Side-chain substitutions in a minibinder against a Clostridium tetratricopeptide repeat protein

A helical surface that mixes hydrophobic side chains with lysines and carboxylates poses a double problem: a binder must cover the nonpolar patches while leaving nearby charges either paired or in water. The target here, a tetratricopeptide repeat protein from Clostridium, presented such a surface to a 63-residue minibinder made of two helices and a connecting loop. All structures were computed, and every verdict on binding came from a prediction about the interface rather than a measurement.

Target sequence: MFEIIERDLEDILKEKIKSCNFAIENIDSLESIKHMDKVYLSRAQFRLTLIKEFNYDDTYEEVLKDVEEALKINPNNLNGQKLKVEVEELLKNS

Starting binder sequence: MDDKKKTKRIKILAEKLLKAIQFFLSALEEFPEDFEDLFDDTYDSLEKIKELIEKLEEIDEDD

Predicted structure:
């Protein structure tokens, strides 16, 4: 039971990273581009969760790259600023 | 690890993922209609996580 639930959560995480990838690859309207900071932050958070909870081989550098893309789009994104600090500390302590 | 500790840990994980998916839905809500399938798929994932949390709560009650 628990292993099935954990696997379902893991599968959802992987599926939602693919969803973020699809949006990143296919968004081309100027009005939608301004919301892409949230998509990059979502991918960063999904990736970070896979690393921390499921021991994935993704690196904290890849997560930081997504956070930095979000902050390029919207430097005032508070969630992005907070996540950047968290990931930089994880990199420093790794 | 006993079943109550496993249930609590997995429930905390599921609740964190629920919040992350709600944040992603808020982004997709602003996207054009040609991304409606992506929104719907993500909403289905949200509902699936809610079902998984309910199952975890049932396991606690069956002890």
């Amino acid at each position: 039971m628990f292993e099935i639930i954990e696997r379902d959560l893991e599968d959802i995480l992987k599926e939602k990273i693919k969803s973020c990838n699809f949006a990143i690859e296919n968004i081309d309207s100027l009005e939608s581009i301004k919301h892409m900071d949230k998509v990059y932050l979502s991918r960063a958070q999904f990736r970070l969760t896979l690393i921390k909870e499921f021991n994935y081989d993704d690196t904290y550098e890849e997560v930081l790259k997504d956070v930095e893309e979000a902050l390029k789009i919207n430097p005032n994104n508070l969630n992005g600023q907070k996540l950047k600090v968290e990931v930089e500390e994880l990199l420093k302590n790794s | 690890m006993d079943d109550k500790k496993k249930t609590k840990r997995i429930k905390i994980l599921a609740e964190k993922l629920l919040k992350a998916i709600q944040f992603f839905l808020s982004a997709l809500e602003e996207f054009p209609e040609d991304f409606e399938d992506l929104f719907d798929d993500t909403y289905d994932s949200l509902e699936k996580i809610k079902e998984l949390i309910e199952k975890l709560e049932e396991i606690d009650e069956d002890d």

Each round made substitutions in the parent, meaning the best binder design up to that point.

Round 1 changed Asp3 to Tyr and Leu38 to Ile. Asp3, in the first helix, had rested against target Phe2, and Leu38, in the second, against target Ser19. The predicted outcome was no change in affinity, and the parent was kept. Tyr3 still met target Phe2, while Ile38 reached target Phe22 as well as Ser19. Both replacements preserved the existing contacts, which probably explained their tolerance.

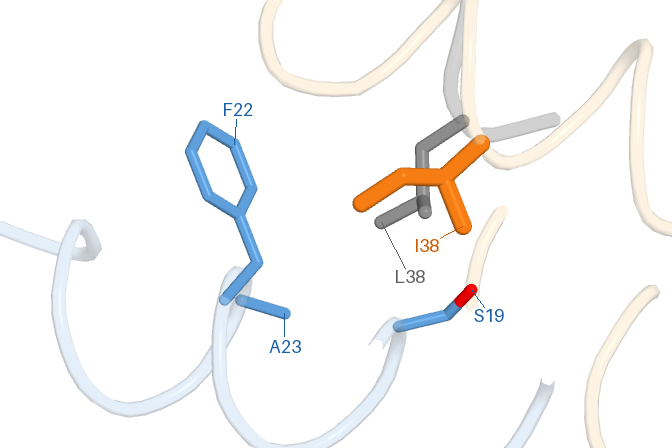
Binder Leu38 to Ile beside target Ser19, Phe22 and Ala23, with the old side chain gray, the new one orange and target residues blue. Dashes in these pictures mark polar contacts in a single prediction; a bond that most other predictions lack is treated as absent in the text.

Round 2 changed Leu17 to Ile and Ser26 to Pro, both in the first helix. Leu17 had lain among target Leu9, Ile12, Leu13 and Phe46, whereas Ser26 only grazed target Lys38. With these substitutions, modelled binding stayed put, and neither was retained. Ile17 held only target Leu9 and Leu13, and Pro26 had no stable partner. The binder loop traded contacts and reached target Leu30, but it was unclear why reduced packing and a helical proline cost nothing evident.

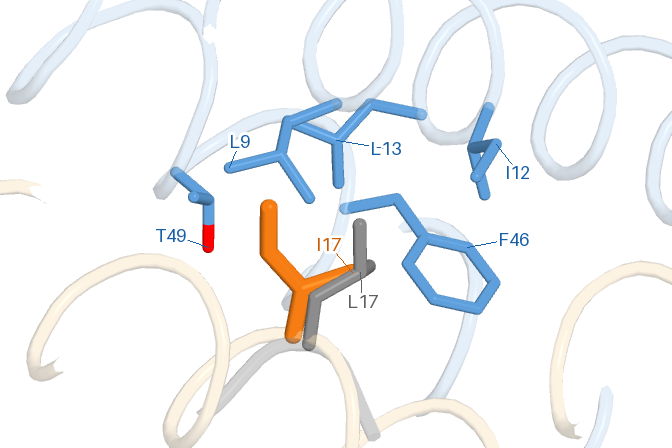
Binder Leu17 to Ile, with target Leu9, Ile12, Leu13 and Phe46.

Round 3 changed Leu13 to Tyr and Lys55 to Phe. Binder Leu13, in the first helix, had contacted target Leu9, Glu53 and Phe54, and Lys55, in the second, had brushed target Ile5. Judged against the parent, the pair conferred diminished predicted binding and was dropped. Tyr13 hydrogen-bonded to target Glu53 but left Leu9 and Phe54, while Phe55 covered target Met1 and Ile5. The new interactions may not have repaid the hydrophobic packing lost at position 13.

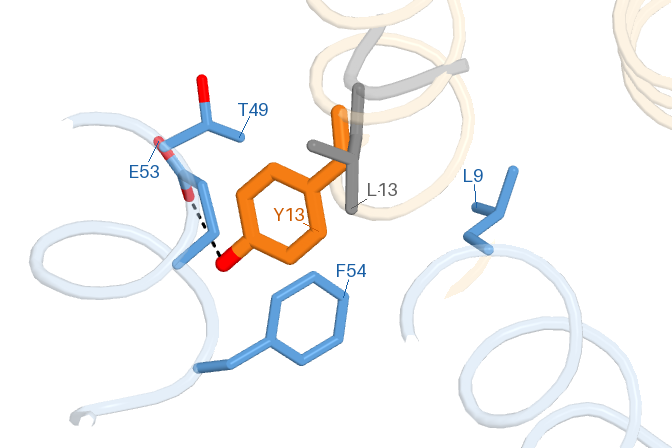
Binder Leu13 to Tyr, with target Leu9, Glu53 and Phe54.

Round 4 changed Ile10 to Ala and Phe35 to Arg. Ile10, in the first helix, had touched target Phe2 and Glu6, and Phe35, in the loop, had spanned target Phe22, Ala23, Asn26 and Ile27. The substitutions seemed to diminish computed affinity, so the parent stood. Ala10 scarcely reached target Glu6 and Leu9, and Arg35 only skimmed target Asn26. Both positions gave up nonpolar contact, and either could have caused the decline.

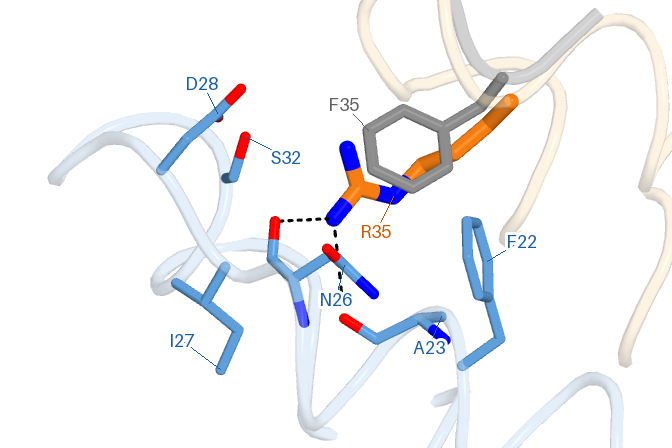
Binder Phe35 to Arg, with target Phe22, Ala23, Asn26 and Ile27.

Round 5 changed Phe23 to Met and Ser45 to Gln. Phe23, in the first helix, had leaned on target Lys38 and Leu41, and Ser45, in the second, on target Lys16. The variant's predicted binding was judged worse than the parent's, and it was set aside. Met23 kept only target Leu41, while Gln45 hydrogen-bonded to target Glu15 and Lys16. A flat ring may have covered the hydrocarbon stem of target Lys38 better than flexible methionine, although the glutamine could also have been responsible.

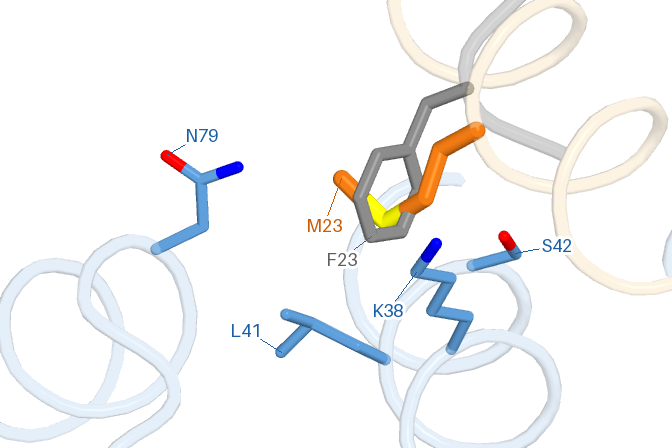
Binder Phe23 to Met, with target Lys38, Leu41 and Ser42.

Round 6 changed Ala27 to Glu and Lys48 to Leu. Ala27, late in the first helix, had sat against target Lys38. Lys48, in the second, had formed a salt bridge with target Asp8 and touched Ile12. The predicted outcome was a large loss of affinity, and the pair was discarded. Glu27 gained a salt bridge to target Lys38, but Leu48 kept only the Ile12 contact. Binder Asp41 paired with target Lys16 while approaching the like-charged Glu15. The lost Asp8 bridge and crowding at position 27 were both plausible causes.

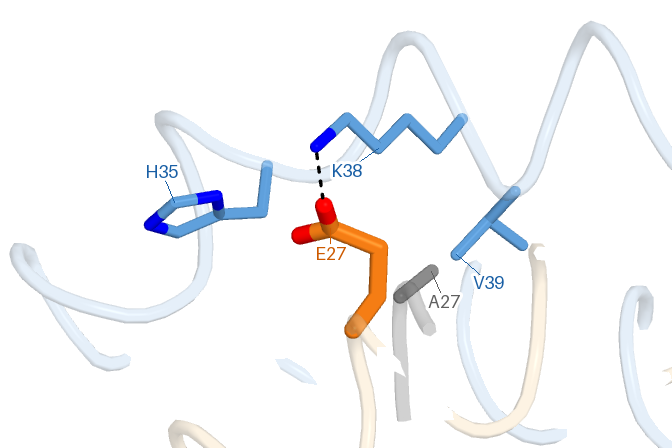
Binder Ala27 to Glu, with target His35, Lys38 and Val39.

Round 7 changed Ile10 to Leu and Phe23 to Tyr. Ile10 had contacted target Phe2 and Glu6, and Phe23 target Lys38 and Leu41. With both in place, modelled binding went up, and this variant became the parent. Leu10 added target Ile5 to the earlier contacts. Tyr23 stayed on target Lys38 and hydrogen-bonded to Asn77, though it no longer lay against Leu41. Each residue kept its general character while finding a new partner, a likely source of the gain, but their contributions were not separated.

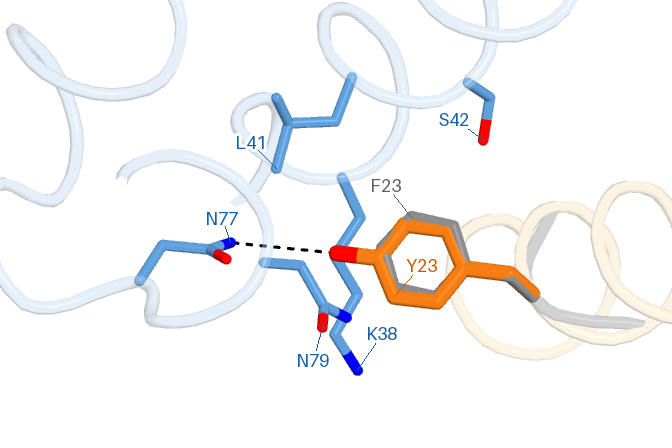
Binder Phe23 to Tyr, with target Lys38, Leu41 and Asn77.

Round 8 changed Phe24 to Leu and Ala27 to Tyr. Phe24, in the first helix, had nestled among target Lys16, Ser19, Cys20, Val39, Ser42 and Phe46, with Ala27 nearby on target Lys38. Relative to the parent, the pair conferred greatly diminished predicted binding and was rejected. Leu24 reached only target Val39 and Ser42. Tyr27 lay against target His35, Lys38 and Val39 and hydrogen-bonded to the backbone of Ser32 and His35. Underfilling the phenylalanine pocket was a likely cause, though the bulk of Tyr27 may have contributed.

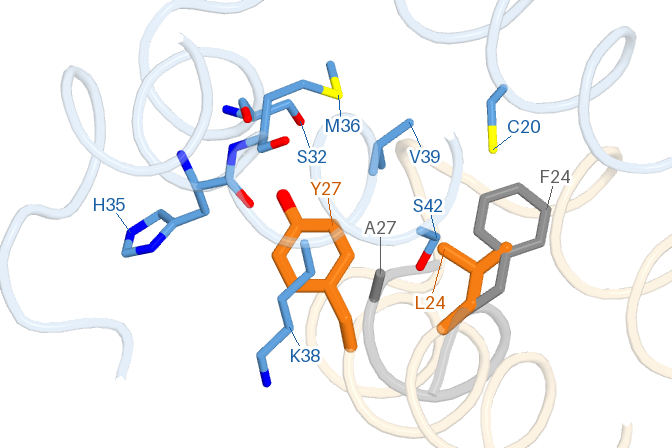
Binder Phe24 to Leu and Ala27 to Tyr, with target Cys20, Ser32, His35, Lys38, Val39 and Ser42.

Round 9 changed Thr7 to Phe and Ala20 to Val in the first helix. Thr7 had made glancing contact with target Phe2, and Ala20 had rested on target Phe46. The substitutions seemed to leave computed affinity intact and were not carried forward. Phe7 engaged target Phe2, and Val20 met target Ser42, Gln45 and Phe46. Binder Phe24 meanwhile lost target Lys16 and Phe46, so packing may simply have been redistributed.

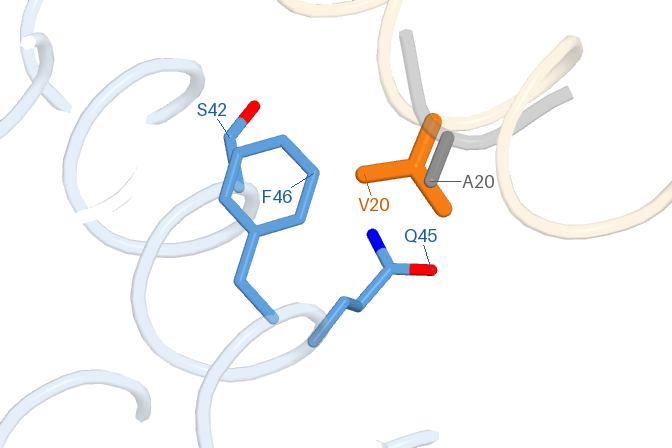
Binder Ala20 to Val, with target Ser42, Gln45 and Phe46.

Round 10 changed Tyr23 to Thr and Leu38 to Tyr. Tyr23 had engaged target Lys38 and Asn77, and binder Leu38 had touched target Ser19. Predicted binding was judged far worse, and the parent remained. Thr23 still touched target Lys38 but lost the hydrogen bond, while Tyr38 contacted target Ser19 and Phe22. Binder Phe24 and Phe31 also lost some partners. Threonine was probably too short to replace the ring, although the larger residue at position 38 could have disturbed the fit.

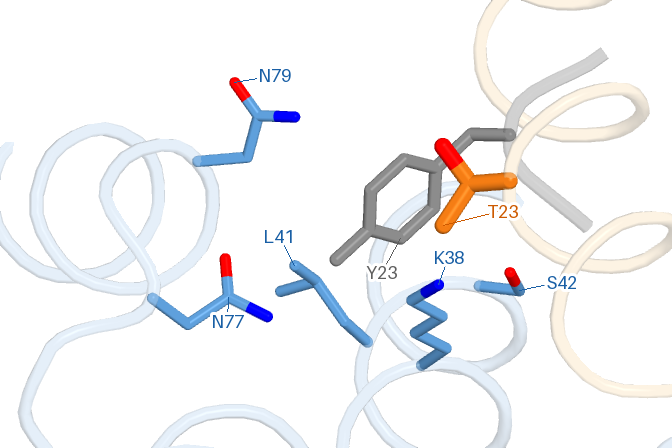
Binder Tyr23 to Thr, with target Lys38, Leu41 and Asn77.

Round 11 changed Ser26 to Ala and Leu52 to His. Ser26 had lightly touched target Lys38, and Leu52, in the second helix, had covered target Ile5 and Leu9. The predicted outcome was unchanged affinity, so the parent was kept. Ala26 made no lasting contact. His52 stayed on target Ile5 and exchanged Leu9 for packing and a hydrogen bond with Asp8, apparently an even trade where nonpolar and acidic surface adjoined.

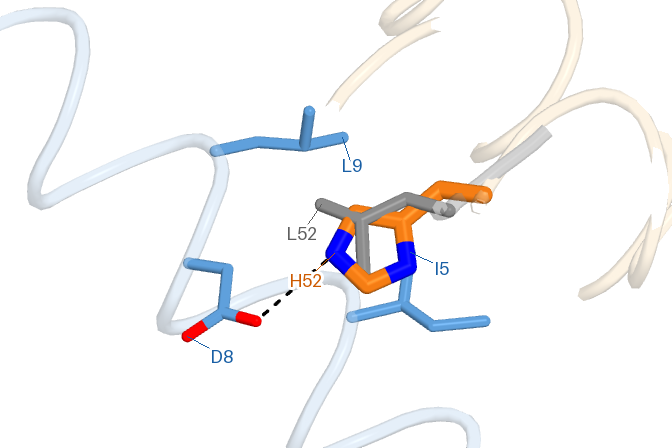
Binder Leu52 to His, with target Ile5, Asp8 and Leu9.

Round 12 changed Leu10 to Glu and Tyr23 to Asn. Leu10 had lain against target Phe2, Ile5 and Glu6, and Tyr23 had linked target Lys38 and Asn77. With these substitutions, modelled binding went down sharply, and both were dropped. Glu10 lost target Phe2 and placed its carboxylate near that of Glu6, while Asn23 merely grazed target Ser42. Charge repulsion and removal of the aromatic ring probably both mattered.

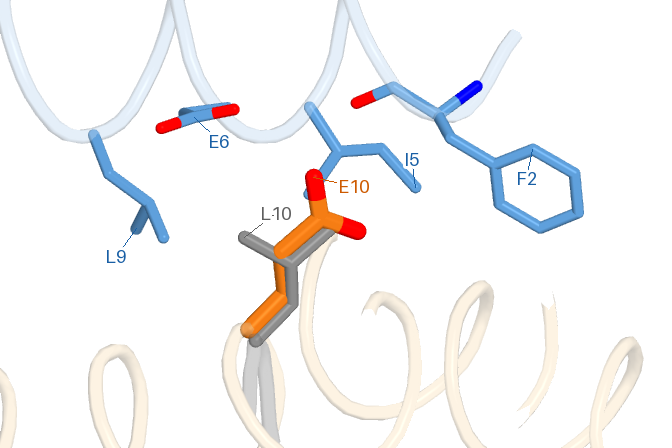
Binder Leu10 to Glu, with target Phe2, Ile5, Glu6 and Leu9.

Round 13 changed Leu13 to Ile and Ala20 to Asp. Binder Leu13 had contacted target Leu9, Glu53 and Phe54, and Ala20 target Phe46. Judged against the parent, the pair conferred improved predicted binding and was carried forward. Ile13 kept the same partners, and Asp20 touched target Gln45 as well as Phe46. Binder Lys16 gained a hydrogen bond to target Gln45 and no longer lay near the like-charged target Lys52. Asp20, a helical turn away, may have redirected this binder lysine, but a subtler benefit from Ile13 could not be excluded.

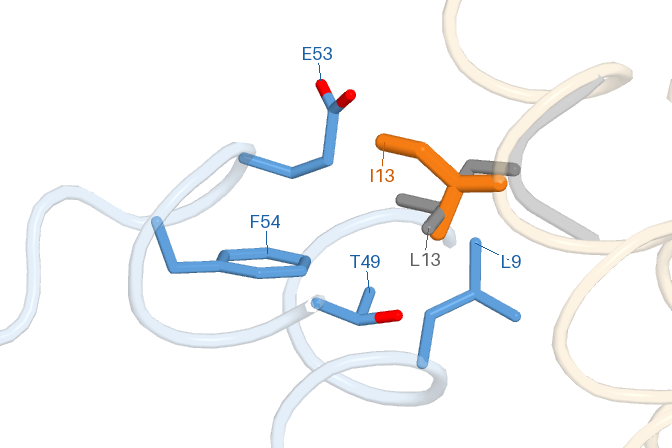
Binder Leu13 to Ile, with target Leu9, Glu53 and Phe54.

Round 14 changed Asp3 to Lys and Asp37 to His. Asp3 had rested on target Phe2, while Asp37, early in the second helix, had no regular partner. The substitutions seemed to leave computed affinity as it was, and the parent stood. Lys3 kept the Phe2 contact, and His37 brushed target Phe22. Charge at these peripheral positions appeared to matter little.

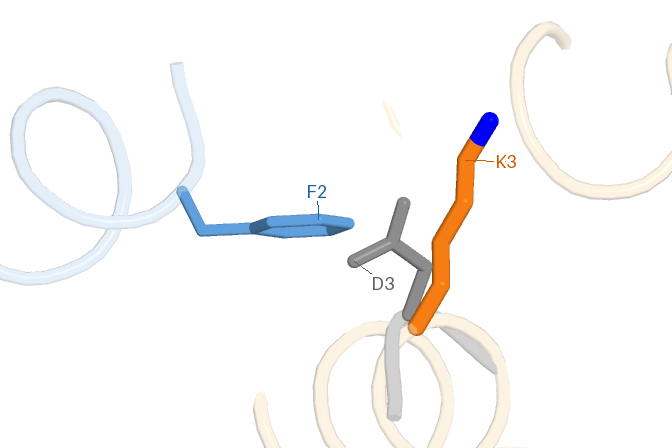
Binder Asp3 to Lys, with target Phe2.

Round 15 combined Asp37 to His with Asp41 to Ala. Asp37 had made no stable contact, and Asp41 had only skimmed target Lys16. The variant's predicted binding was judged equivalent, and it was not adopted. His37 settled against target Phe22, and Ala41 remained marginal. Binder Tyr23 lost its hydrogen bond to target Asn77, suggesting that this bond alone was not decisive.

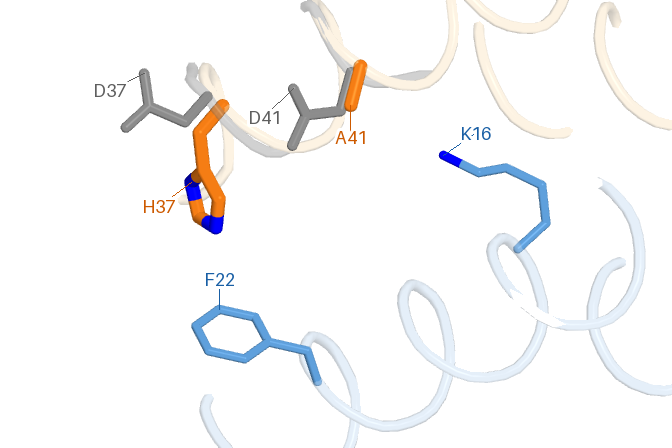
Binder Asp41 to Ala and Asp37 to His, with target Lys16 and Phe22.

Round 16 changed Ser45 to Asp and Glu51 to Arg in the second helix. Ser45 had hydrogen-bonded to target Glu15 in this parent, and Glu51 had no persistent contact. The predicted outcome was no change in affinity, and the parent was retained. Asp45 touched target Ile12 and formed a salt bridge with target Lys16, while Arg51 remained unengaged. One polar interaction had apparently replaced another of similar worth.

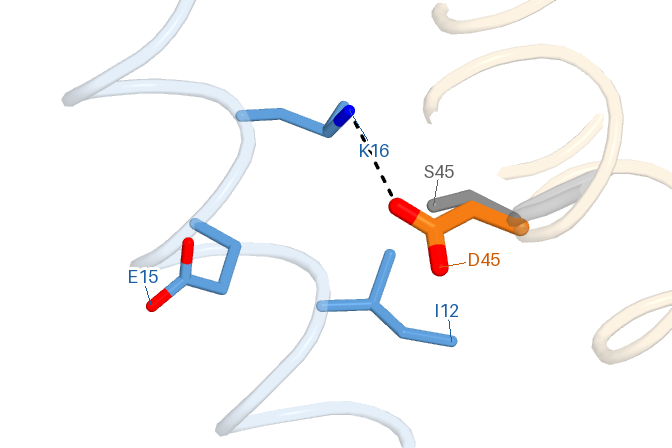
Binder Ser45 to Asp, with target Ile12, Glu15 and Lys16.

The best design overall came from round 13 and carried Ile10 to Leu, Leu13 to Ile, Ala20 to Asp and Phe23 to Tyr. It was predicted to bind better than the starting design, and its interface was modelled with confidence.

Final binder sequence: MDDKKKTKRLKIIAEKLLKDIQYFLSALEEFPEDFEDLFDDTYDSLEKIKELIEKLEEIDEDD

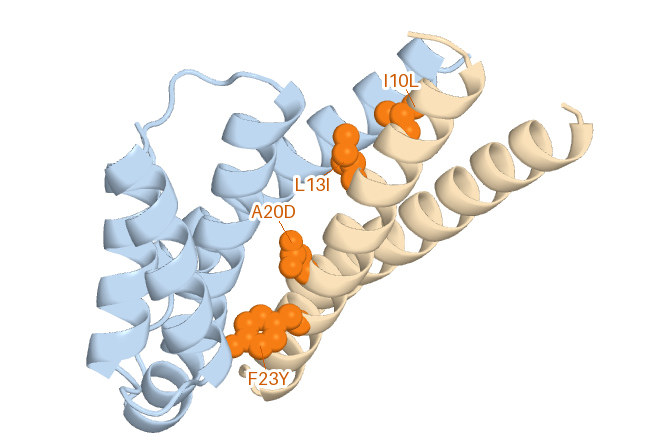
The final complex, with the target pale blue, the binder pale orange and side chains that differ from the start as orange spheres.

Because substitutions came in pairs, preferences at single positions remained inferences. Along the binder's first helix, the predictions favored leucine at 10 against target Phe2 and Ile5, isoleucine or leucine at 13 against target Leu9 and Phe54, an aromatic ring at 23 over target Lys38, and phenylalanine at 24 between target Cys20, Val39 and Phe46. They also favored aspartate at 20, in company with Ile13, and a small residue at 27, while 17 accepted leucine or isoleucine. Binder Phe31 and Phe35 covered the patch around target Ile27, and binder Lys48 paired with target Asp8. Positions 3, 7, 26, 37, 41, 51 and 52 tolerated the replacements tried. The predictions argued against a tiny or acidic residue at 10, tyrosine at 13, bulk at 27, removal of the charge at 48, and loss of the rings at 23, 24 or 35, even when new polar contacts formed elsewhere.